The starting design is a 93-residue helical minibinder directed at a Fis family transcriptional regulator from a Gammaproteobacteria bacterium.

Target sequence: MARRRNKHLGSSFDEFLQTEGLYEEVTALAWKRVLSWEVAEAMKKEGISKSEMAKRMGTSRSQLERLLDPKNPNILLETVQKAAAAVGKRLTIGLTDAPRAA

Starting design: SEREREARRLRRKLKAILARLLQIAVQLRAGAVSEEAIREFEEELEEARRELEELERRADEEDEEELRMLRAAYDYARRQLEEMKEEYRRRRR

Co-folded model of the target and the binder:
Amino acid sequence: MARRRNKHLGSSFDEFLQTEGLYEEVTALAWKRVLSWEVAEAMKKEGISKSEMAKRMGTSRSQLERLLDPKNPNILLETVQKAAAAVGKRLTIGLTDAPRAA
Amino acid sequence: SEREREARRLRRKLKAILARLLQIAVQLRAGAVSEEAIREFEEELEEARRELEELERRADEEDEEELRMLRAAYDYARRQLEEMKEEYRRRRR
């Protein structure tokens, strides 16, 4: 229980969203906002312009801007993978069991 | 109806606010949040409060469940914002 209190919004946030029937939609929005910020921070840290980033990714400026827009959850997984590679990072994904209701 | 459209719009706004909570929490832990960002978030939440209260004032029995959910979302977001403001102050000291 102490570990949960120190952790973050995570478990109480997820539980609230599930109770209210908002989990899938809100977490997709939230994950995208965090991803957009992380990519932008990596670009900033490495001094990579948007023009150079799009070039590294082999994508359009428009696709990059969709990735960087925290309000737009609609992005191709391939674009995310290209962005991670372009900033020297690896995308890690996985599926875990959902907690049971009640 | 006009009330249903307003409720749907507020629902979208509160979903975006809830999503932004996670973003701000991550930024706060990384030391990358500004006082202005917190203030802007609080202003957005205050706007949502006003819209929610207007809908509650005009509501009838058919609106009860949706308004309960909207109020719950607002109350949750408000509590989390207050906790974040405390965390922000702690990290600055």
């Amino acid at each position: 229980m102490a570990r949960r209190r120190n952790k973050h919004l995570g478990s109480s946030f997820d539980e609230f969203l599930q109770t209210e029937g908002l989990y899938e939609e809100v977490t997709a929005l939230a994950w995208k906002r965090v991803l957009s910020w992380e990519v932008a921070e990596a670009m900033k840290k490495e001094g990579i312009s948007k023009s150079e980033m799009a070039k590294r990714m082999g994508t359009s400026r428009s696709q990059l801007e969709r990735l960087l827009d925290p309000k737009n959850p609609n992005i191709l997984l391939e674009t995310v993978q290209k962005a991670a590679a372009a900033v020297g990072k690896r995308l890690t994904i996985g599926l875990t069991d959902a907690p049971r209701a009640a | 109806s006009e009330r249903e459209r307003e409720a749907r719009r507020l629902r979208r706004k509160l979903k975006a606010i809830l999503a932004r909570l996670l973003q701000i929490a991550v930024q706060l832990r990384a030391g990358a949040v500004s006082e202005e960002a917190i203030r802007e978030f609080e202003e957005e939440l205050e706007e949502a409060r006003r819209e929610l209260e207007e809908l509650e004032r005009r509501a009838d029995e058919e609106d009860e469940e949706e308004l309960r959910m909207l109020r719950a979302a607002y109350d949750y977001a408000r509590r989390q914002l207050e906790e974040m403001k405390e965390e922000y102050r702690r990290r600055r000291r």

The binder presents its first and third helices to a largely helical surface. Along the first, K15 forms a salt bridge with target E25, L18 lies against target F16, and A19 and L22 meet target A30. Binder Q23 hydrogen-bonds to target R33, which also has the like-charged binder R20 nearby, and the end of the helix reaches target W37. From the third helix, R68 pairs with target E20, while Y76 covers target F13 and F16 and hydrogen-bonds to target S12 and the F13 backbone.

All structures and outcomes here are computational predictions, so every effect on binding is computed, not measured by experiment. Each trial mutates the binder and is compared with the incumbent, the best design so far.

Trial 1, A16Q+Y76F, ranks better than the start. In the first helix, A16 only grazed target R33. Glutamine hydrogen-bonds to that arginine and to the backbone of target K71, and lies along target L29 and K71. In the third helix, F76 gives up the tyrosine's hydrogen bonds but keeps its ring against target F13 and F16. Binder L18 and L21 also come to rest on F13, although some contact with target V34 and W37 is lost. The new polar links, a more hydrophobic aromatic cluster, or both may be responsible. Both mutations enter the incumbent.

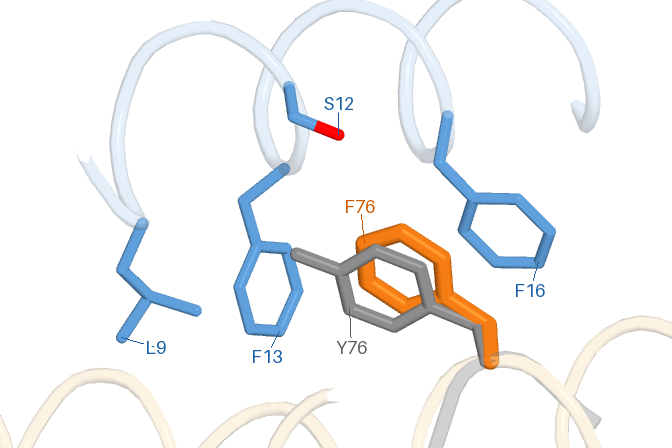
Y76F beside target S12, F13 and F16, with the old side chain in gray, the new one in orange and target residues in blue. Each close-up shows one of several predicted models, with close polar atoms joined by dashes; the text follows the consensus of the predictions, so the two can differ.

Trial 2, L21I+A32V, ranks worse. Isoleucine keeps the leucine's contact with target F13 and adds target L9, while valine, in the loop after the first helix, meets target W37 as alanine did. These contacts do not explain the decline, though either β-branched side chain might fit its backbone less comfortably.

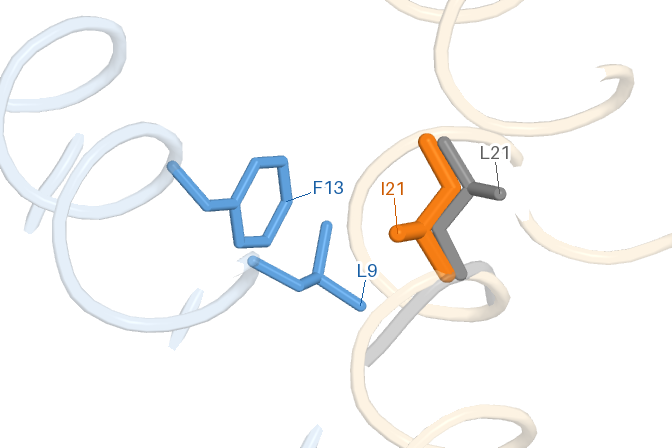
L21I with target L9 and F13.

In trial 3, R20Y+Q80Y leaves the ranking about level. Y20 stays against target R33 and removes a positive charge from its vicinity. Y80 reaches target L9 and F13, where glutamine merely brushed target S12. Meanwhile binder Q16 slips off target L29. The apparent gains bring no net benefit, and the incumbent stays.

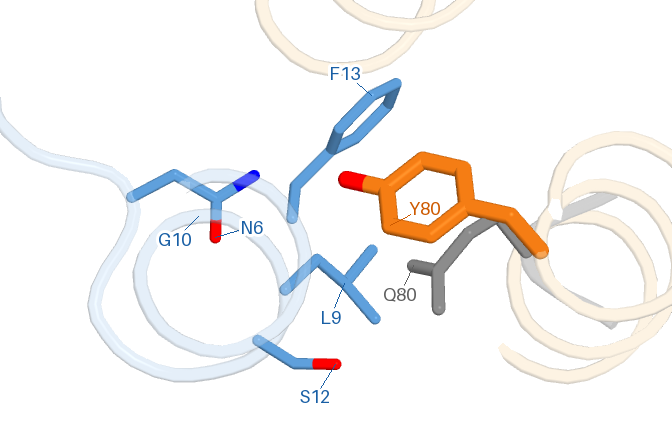
Q80Y near target L9, S12 and F13.

Trial 4, R20Y+Q23Y, ranks far worse. Y20 again lies on target R33. Y23 extends to target W37 and keeps the glutamine's contacts with R33 and V34, but not its hydrogen bond, and binder A32 parts from W37. Since R20Y was tolerated in trial 3, suspicion falls on Y23, whose rigid ring may be too bulky here.

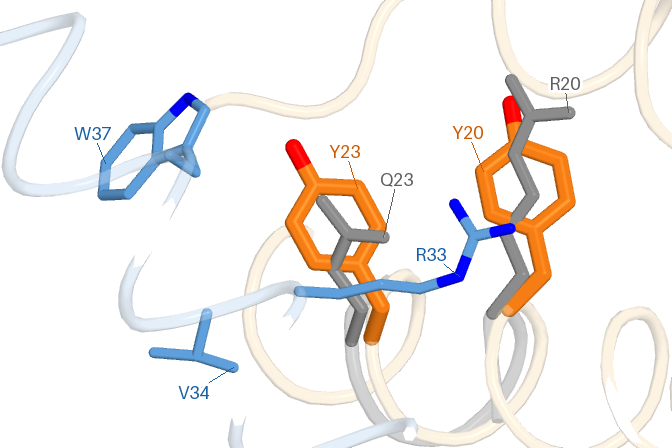
Q23Y and R20Y with target R33, V34 and W37.

Q27M+M84Y, in trial 5, makes no appreciable difference to the ranking. Methionine rests on target W37 as glutamine did, and Y84 in the third helix just skims target F13, where M84 had no lasting contact. These rim positions seem to offer little, and neither mutation is kept.

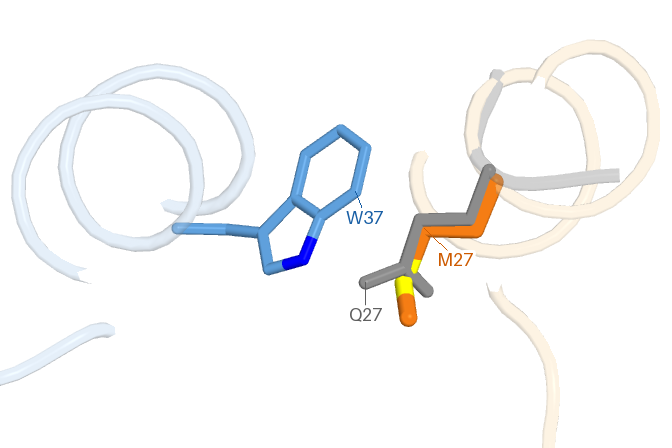
Q27M beside target W37.

Trial 6 introduces L18S+R20F and ranks far worse. L18 sat among target F13, F16 and V26, and the small, polar serine retains only F13. F20 keeps the contact with target R33. Binder R68 also loses its salt bridge to target E20, which binder M69 now touches. Because another aromatic residue was tolerated at position 20, the likelier cause is the underfilled hydrophobic patch around position 18.

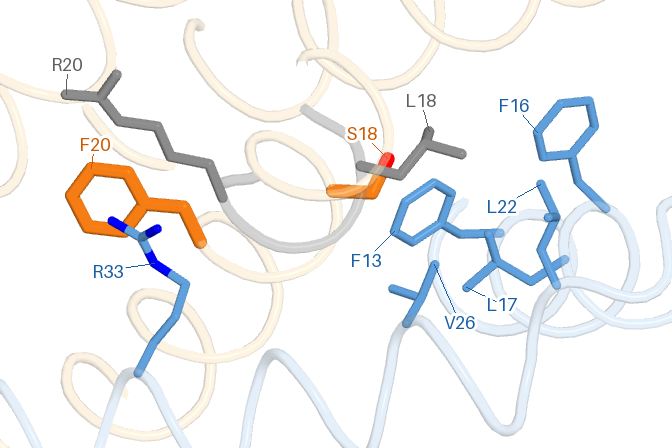
L18S and R20F with target F13, F16, V26 and R33.

With L22H+M69Y, trial 7 also ranks far worse. Binder L22 had been seated against target F13, T27 and A30, while M69 lay at the fringe of target E20 and L22. The mutant cannot be placed on the target with confidence, so its contacts are unknown. A polar ring in the leucine's largely nonpolar seat is a plausible cause, but the tyrosine cannot be cleared.

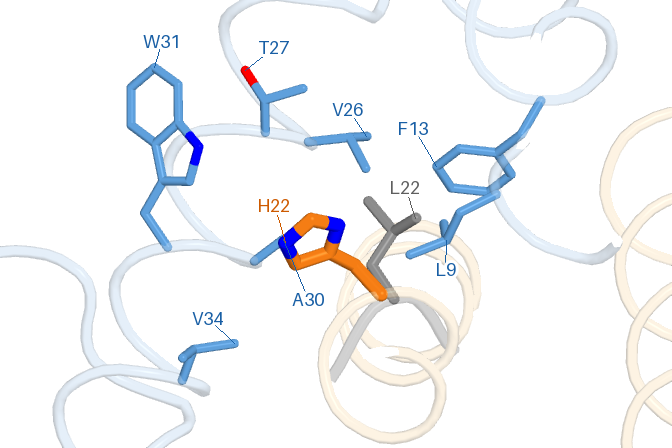
L22H with target F13, T27 and A30.

The ranking is worse for L22E+A25W in trial 8. Glutamate keeps target A30 but loses F13 and T27. W25, despite its size, finds no stable partner, where alanine lightly touched target L9. Binder Q23 and V26 both leave target V34, the valine shifting to W37. Together with trial 7, this suggests that position 22 suits a hydrophobic side chain, since a carboxylate is costly to bury.

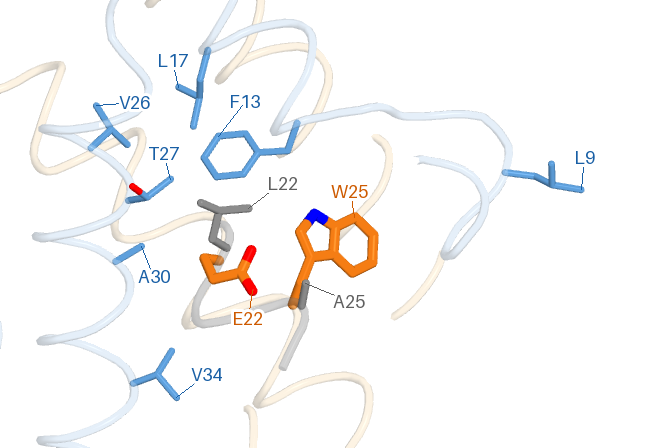
L22E and A25W with target L9, F13, T27 and A30.

Trial 9, K15V+V26F, ranks about the same as the incumbent. V15 still touches target E25 and V26 but loses target L22 and the salt bridge, and binder R11 pairs with E25 instead. Farther along the first helix, F26 spans target V34 and W37, where valine met only V34. The substitute ion pair or the larger ring may offset the missing lysine. Neither mutation is adopted.

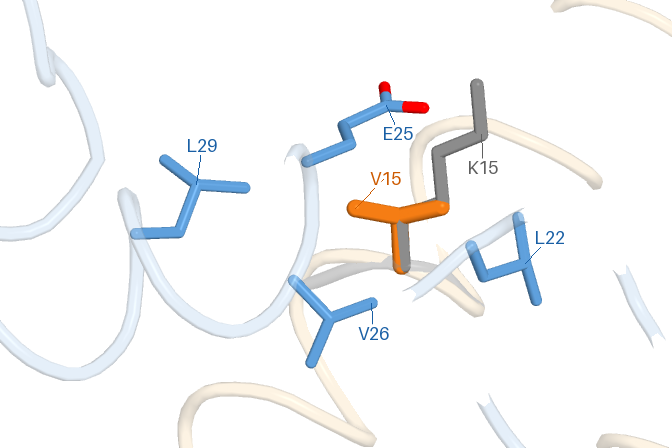
K15V with target L22, E25, V26 and L29.

Trial 10, L55I+R58E, leaves the ranking essentially unchanged. Both positions lie in the second helix and make no sustained contact with the target before or after, which probably explains why even a charge reversal passes unnoticed.

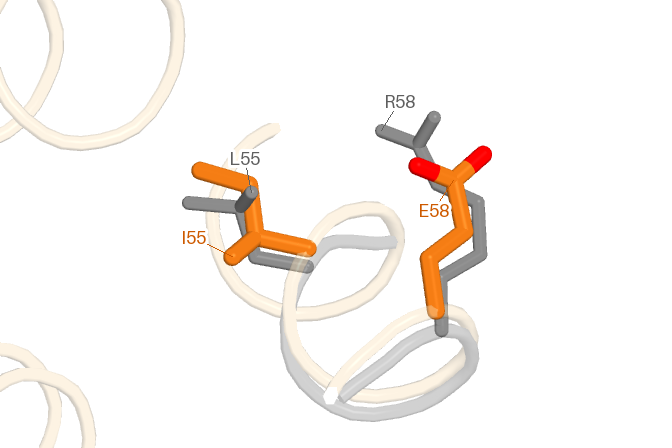
L55I and R58E, with no target residue close enough to be drawn.

In trial 11, K15S+Q80E ranks worse. Serine hydrogen-bonds to target E25, but it has no charge for a salt bridge and falls short of target L22 and V26. E80 trades a glancing contact with target S12 for one with L9. Unlike the valine variant, this design loses target V26 from position 15 and gains no replacement ion pair, which may account for the difference, although the new charge at position 80 could contribute.

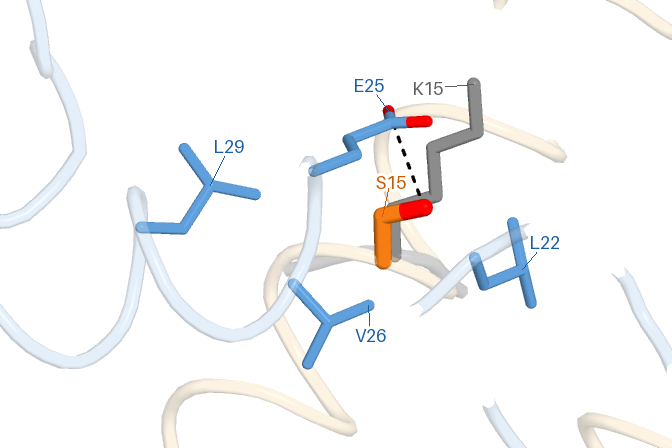
K15S with target L22, E25, V26 and L29.

R20W+Q80M, in trial 12, ranks level with the incumbent and is set aside. Tryptophan takes the arginine's place against target R33, M80 makes no lasting contact, and binder Q16 again loses target L29. As in trial 3, removing the like charge beside R33 brings no net reward, perhaps because an aromatic ring here can disturb the nearby glutamine.

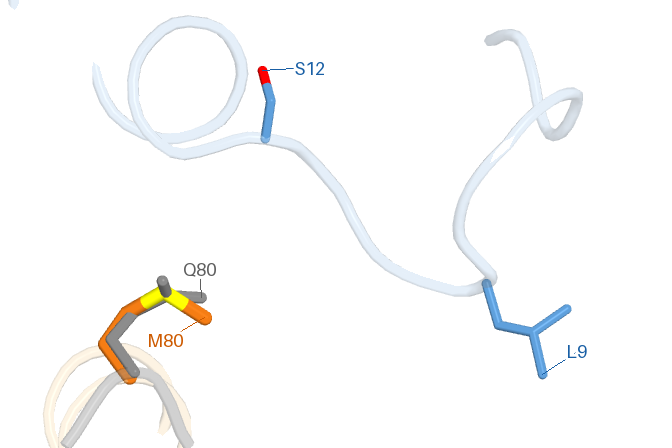
Q80M near target L9 and S12.

Trial 13, Q16M+Q23D, ranks far worse. Methionine preserves the contacts with target L29 and K71 but cannot reproduce the hydrogen bonds to R33 and the K71 backbone. D23 forms a salt bridge with target R33 yet no longer reaches V34. Binder L18 and L22 also come away from target F13, as L22 and V26 pick up target V34 and W37, respectively. The new ion pair appears a poor exchange for the lost hydrogen bonds and altered seating.

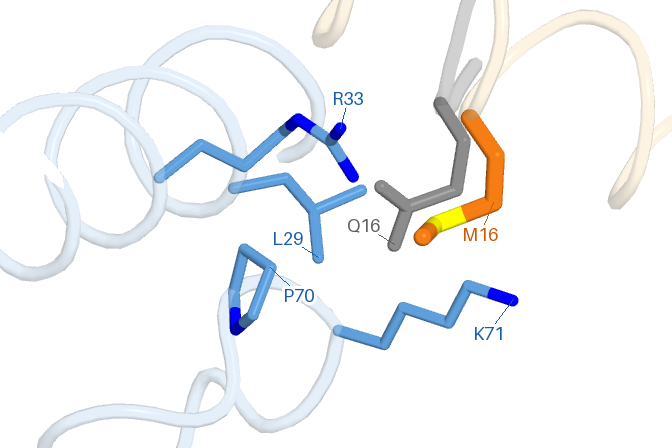
Q16M with target L29, R33 and K71.

Trial 14 makes Q16A+Q27E and ranks worse. Back at alanine, position 16 loses its hydrogen bonds and only brushes target L29 and R33. E27 keeps the contact with target W37. Binder V26 and A30 return to W37, while Q23 leaves target V34. This partial return to the starting arrangement supports a role for Q16, although the glutamate may share the cost.

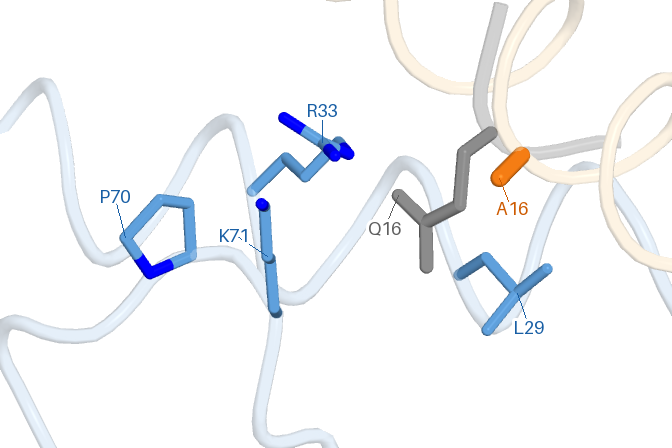
Q16A with target L29, R33 and K71.

L21F+Q23L ranks far worse in trial 15. F21 meets target F13, as leucine did. L23 gives up the hydrogen bond to target R33 while lying against R33, V34 and W37, and binder Q16 loses some contact with target K71. Crowding by the new ring and loss of the hydrogen bond are both candidates, and this trial alone cannot separate them.

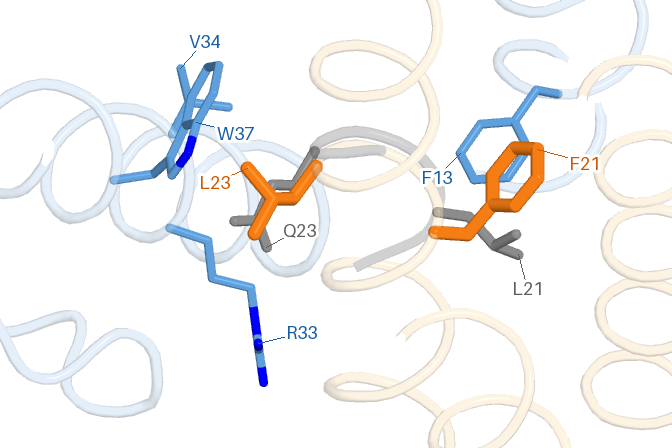
Q23L and L21F with target F13, R33, V34 and W37.

Trial 16, Q23L+M69Q, ranks about the same as the incumbent, which is retained. L23 again covers target R33, V34 and W37 without a hydrogen bond. Q69 remains marginal, near target E20, and binder L18 loses target F13 and V26. Position 23 can thus do without its hydrogen bond, perhaps when nonpolar contact compensates. By inference, L21F is the likelier culprit in trial 15.

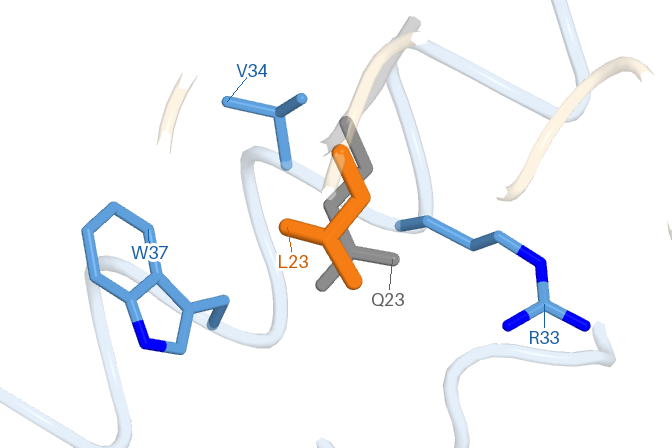
Q23L with target R33, V34 and W37.

With Q16N+Q23A, trial 17 ranks worse. Asparagine has the glutamine's amide but is one carbon shorter, so it makes none of the hydrogen bonds and only skirts target L29 and R33. A23 touches target A30 in place of R33 and V34, and binder V26 loses V34 as well. Reach seems to matter at one or both positions.

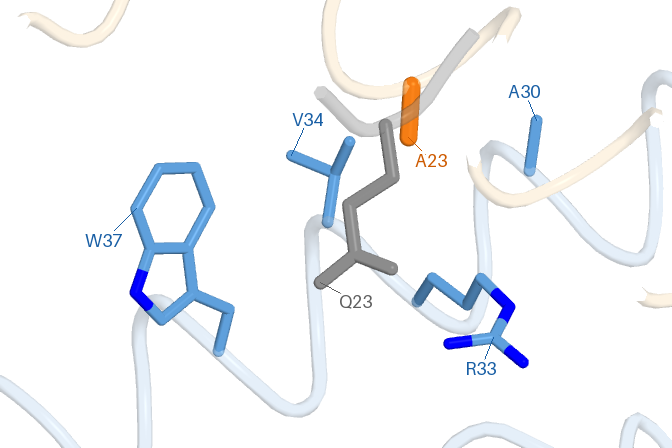
Q23A with target A30, R33, V34 and W37.

In trial 18, V33L+M69R produces no real shift in rank and is not kept. Binder position 33, in a loop, stays clear of the target. R69 turns a faint contact into a salt bridge with target E20 and a hydrogen bond to its backbone, and binder L22 gains target L9. However, binder R68 loses its own bridge to E20, so one arginine may simply be standing in for another.

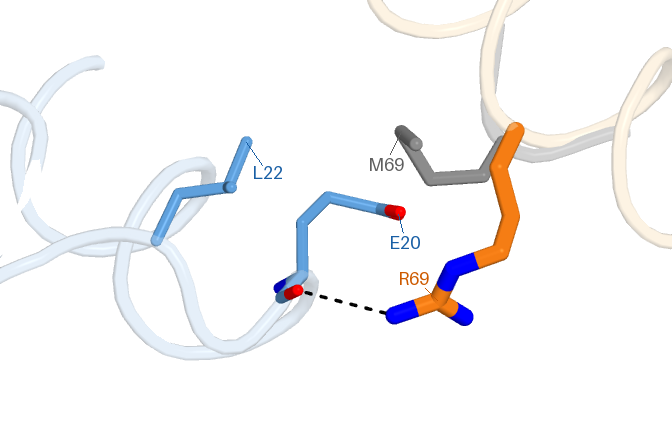
M69R with target E20 and L22.

Trial 19, K13E+A72R, ranks better. Binder position 13, in the first helix, has no regular target contact as either lysine or glutamate. In the third helix, R72 gives up the alanine's contact with target F16 and takes over the salt bridge to target E20 from binder R68. Given the neutral exchange in trial 18, position 72 may offer a better approach to the carboxylate, though an indirect electrostatic effect of K13E is also possible. Both mutations join the incumbent.

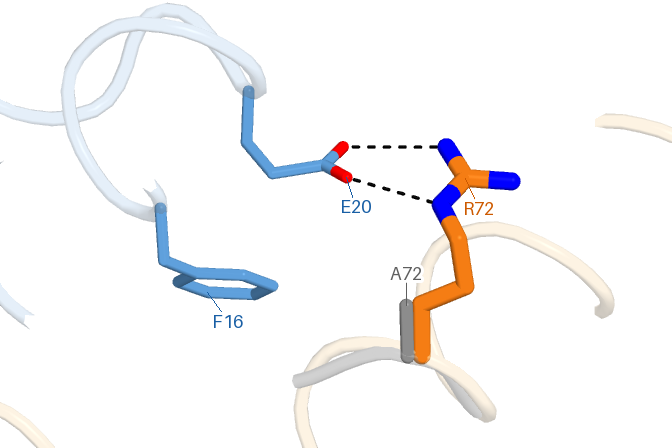
A72R with target F16 and E20.

The best design overall is therefore K13E+A16Q+A72R+Y76F. It ranks far better than the start, and its interface is predicted with confidence.

Final design: SEREREARRLRRELKQILARLLQIAVQLRAGAVSEEAIREFEEELEEARRELEELERRADEEDEEELRMLRRAYDFARRQLEEMKEEYRRRRR

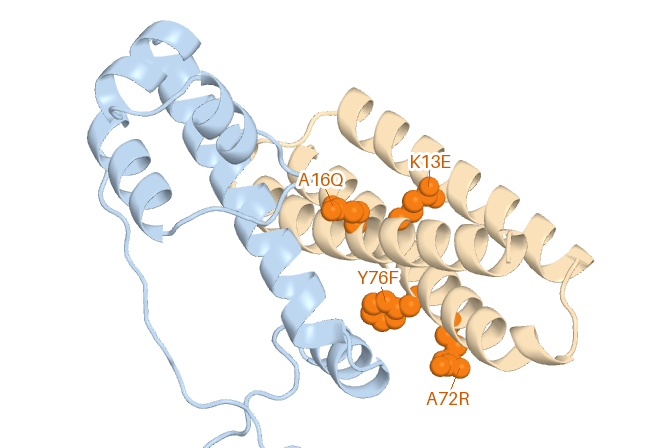
The final complex, with the target in pale blue, the binder in pale orange and the side chains that differ from the start as orange spheres.

The predictions favor a hydrophobic center on target F13 and its neighbors F16, V26 and A30, supplied by binder L18, L21, L22 and F76. Leucine appears well matched at all three first-helix positions. Designs with serine at 18, histidine or glutamate at 22, or isoleucine or phenylalanine at 21 all rank lower, though each also carries a second mutation.

Around that center, the models favor polar side chains long enough to reach their partners: glutamine at binder position 16 for target R33 and the K71 backbone, lysine at 15 for target E25, and arginine at 72 for target E20. Binder position 23 accepts glutamine or leucine against target R33 and V34, while designs with tyrosine, aspartate or alanine there fare poorly. Little is predicted to come from aromatic residues at binder position 20, extra bulk at the rim, or the changes tried in the second helix. The main things to avoid are polar residues in the hydrophobic center and shortened side chains at the polar anchors around it.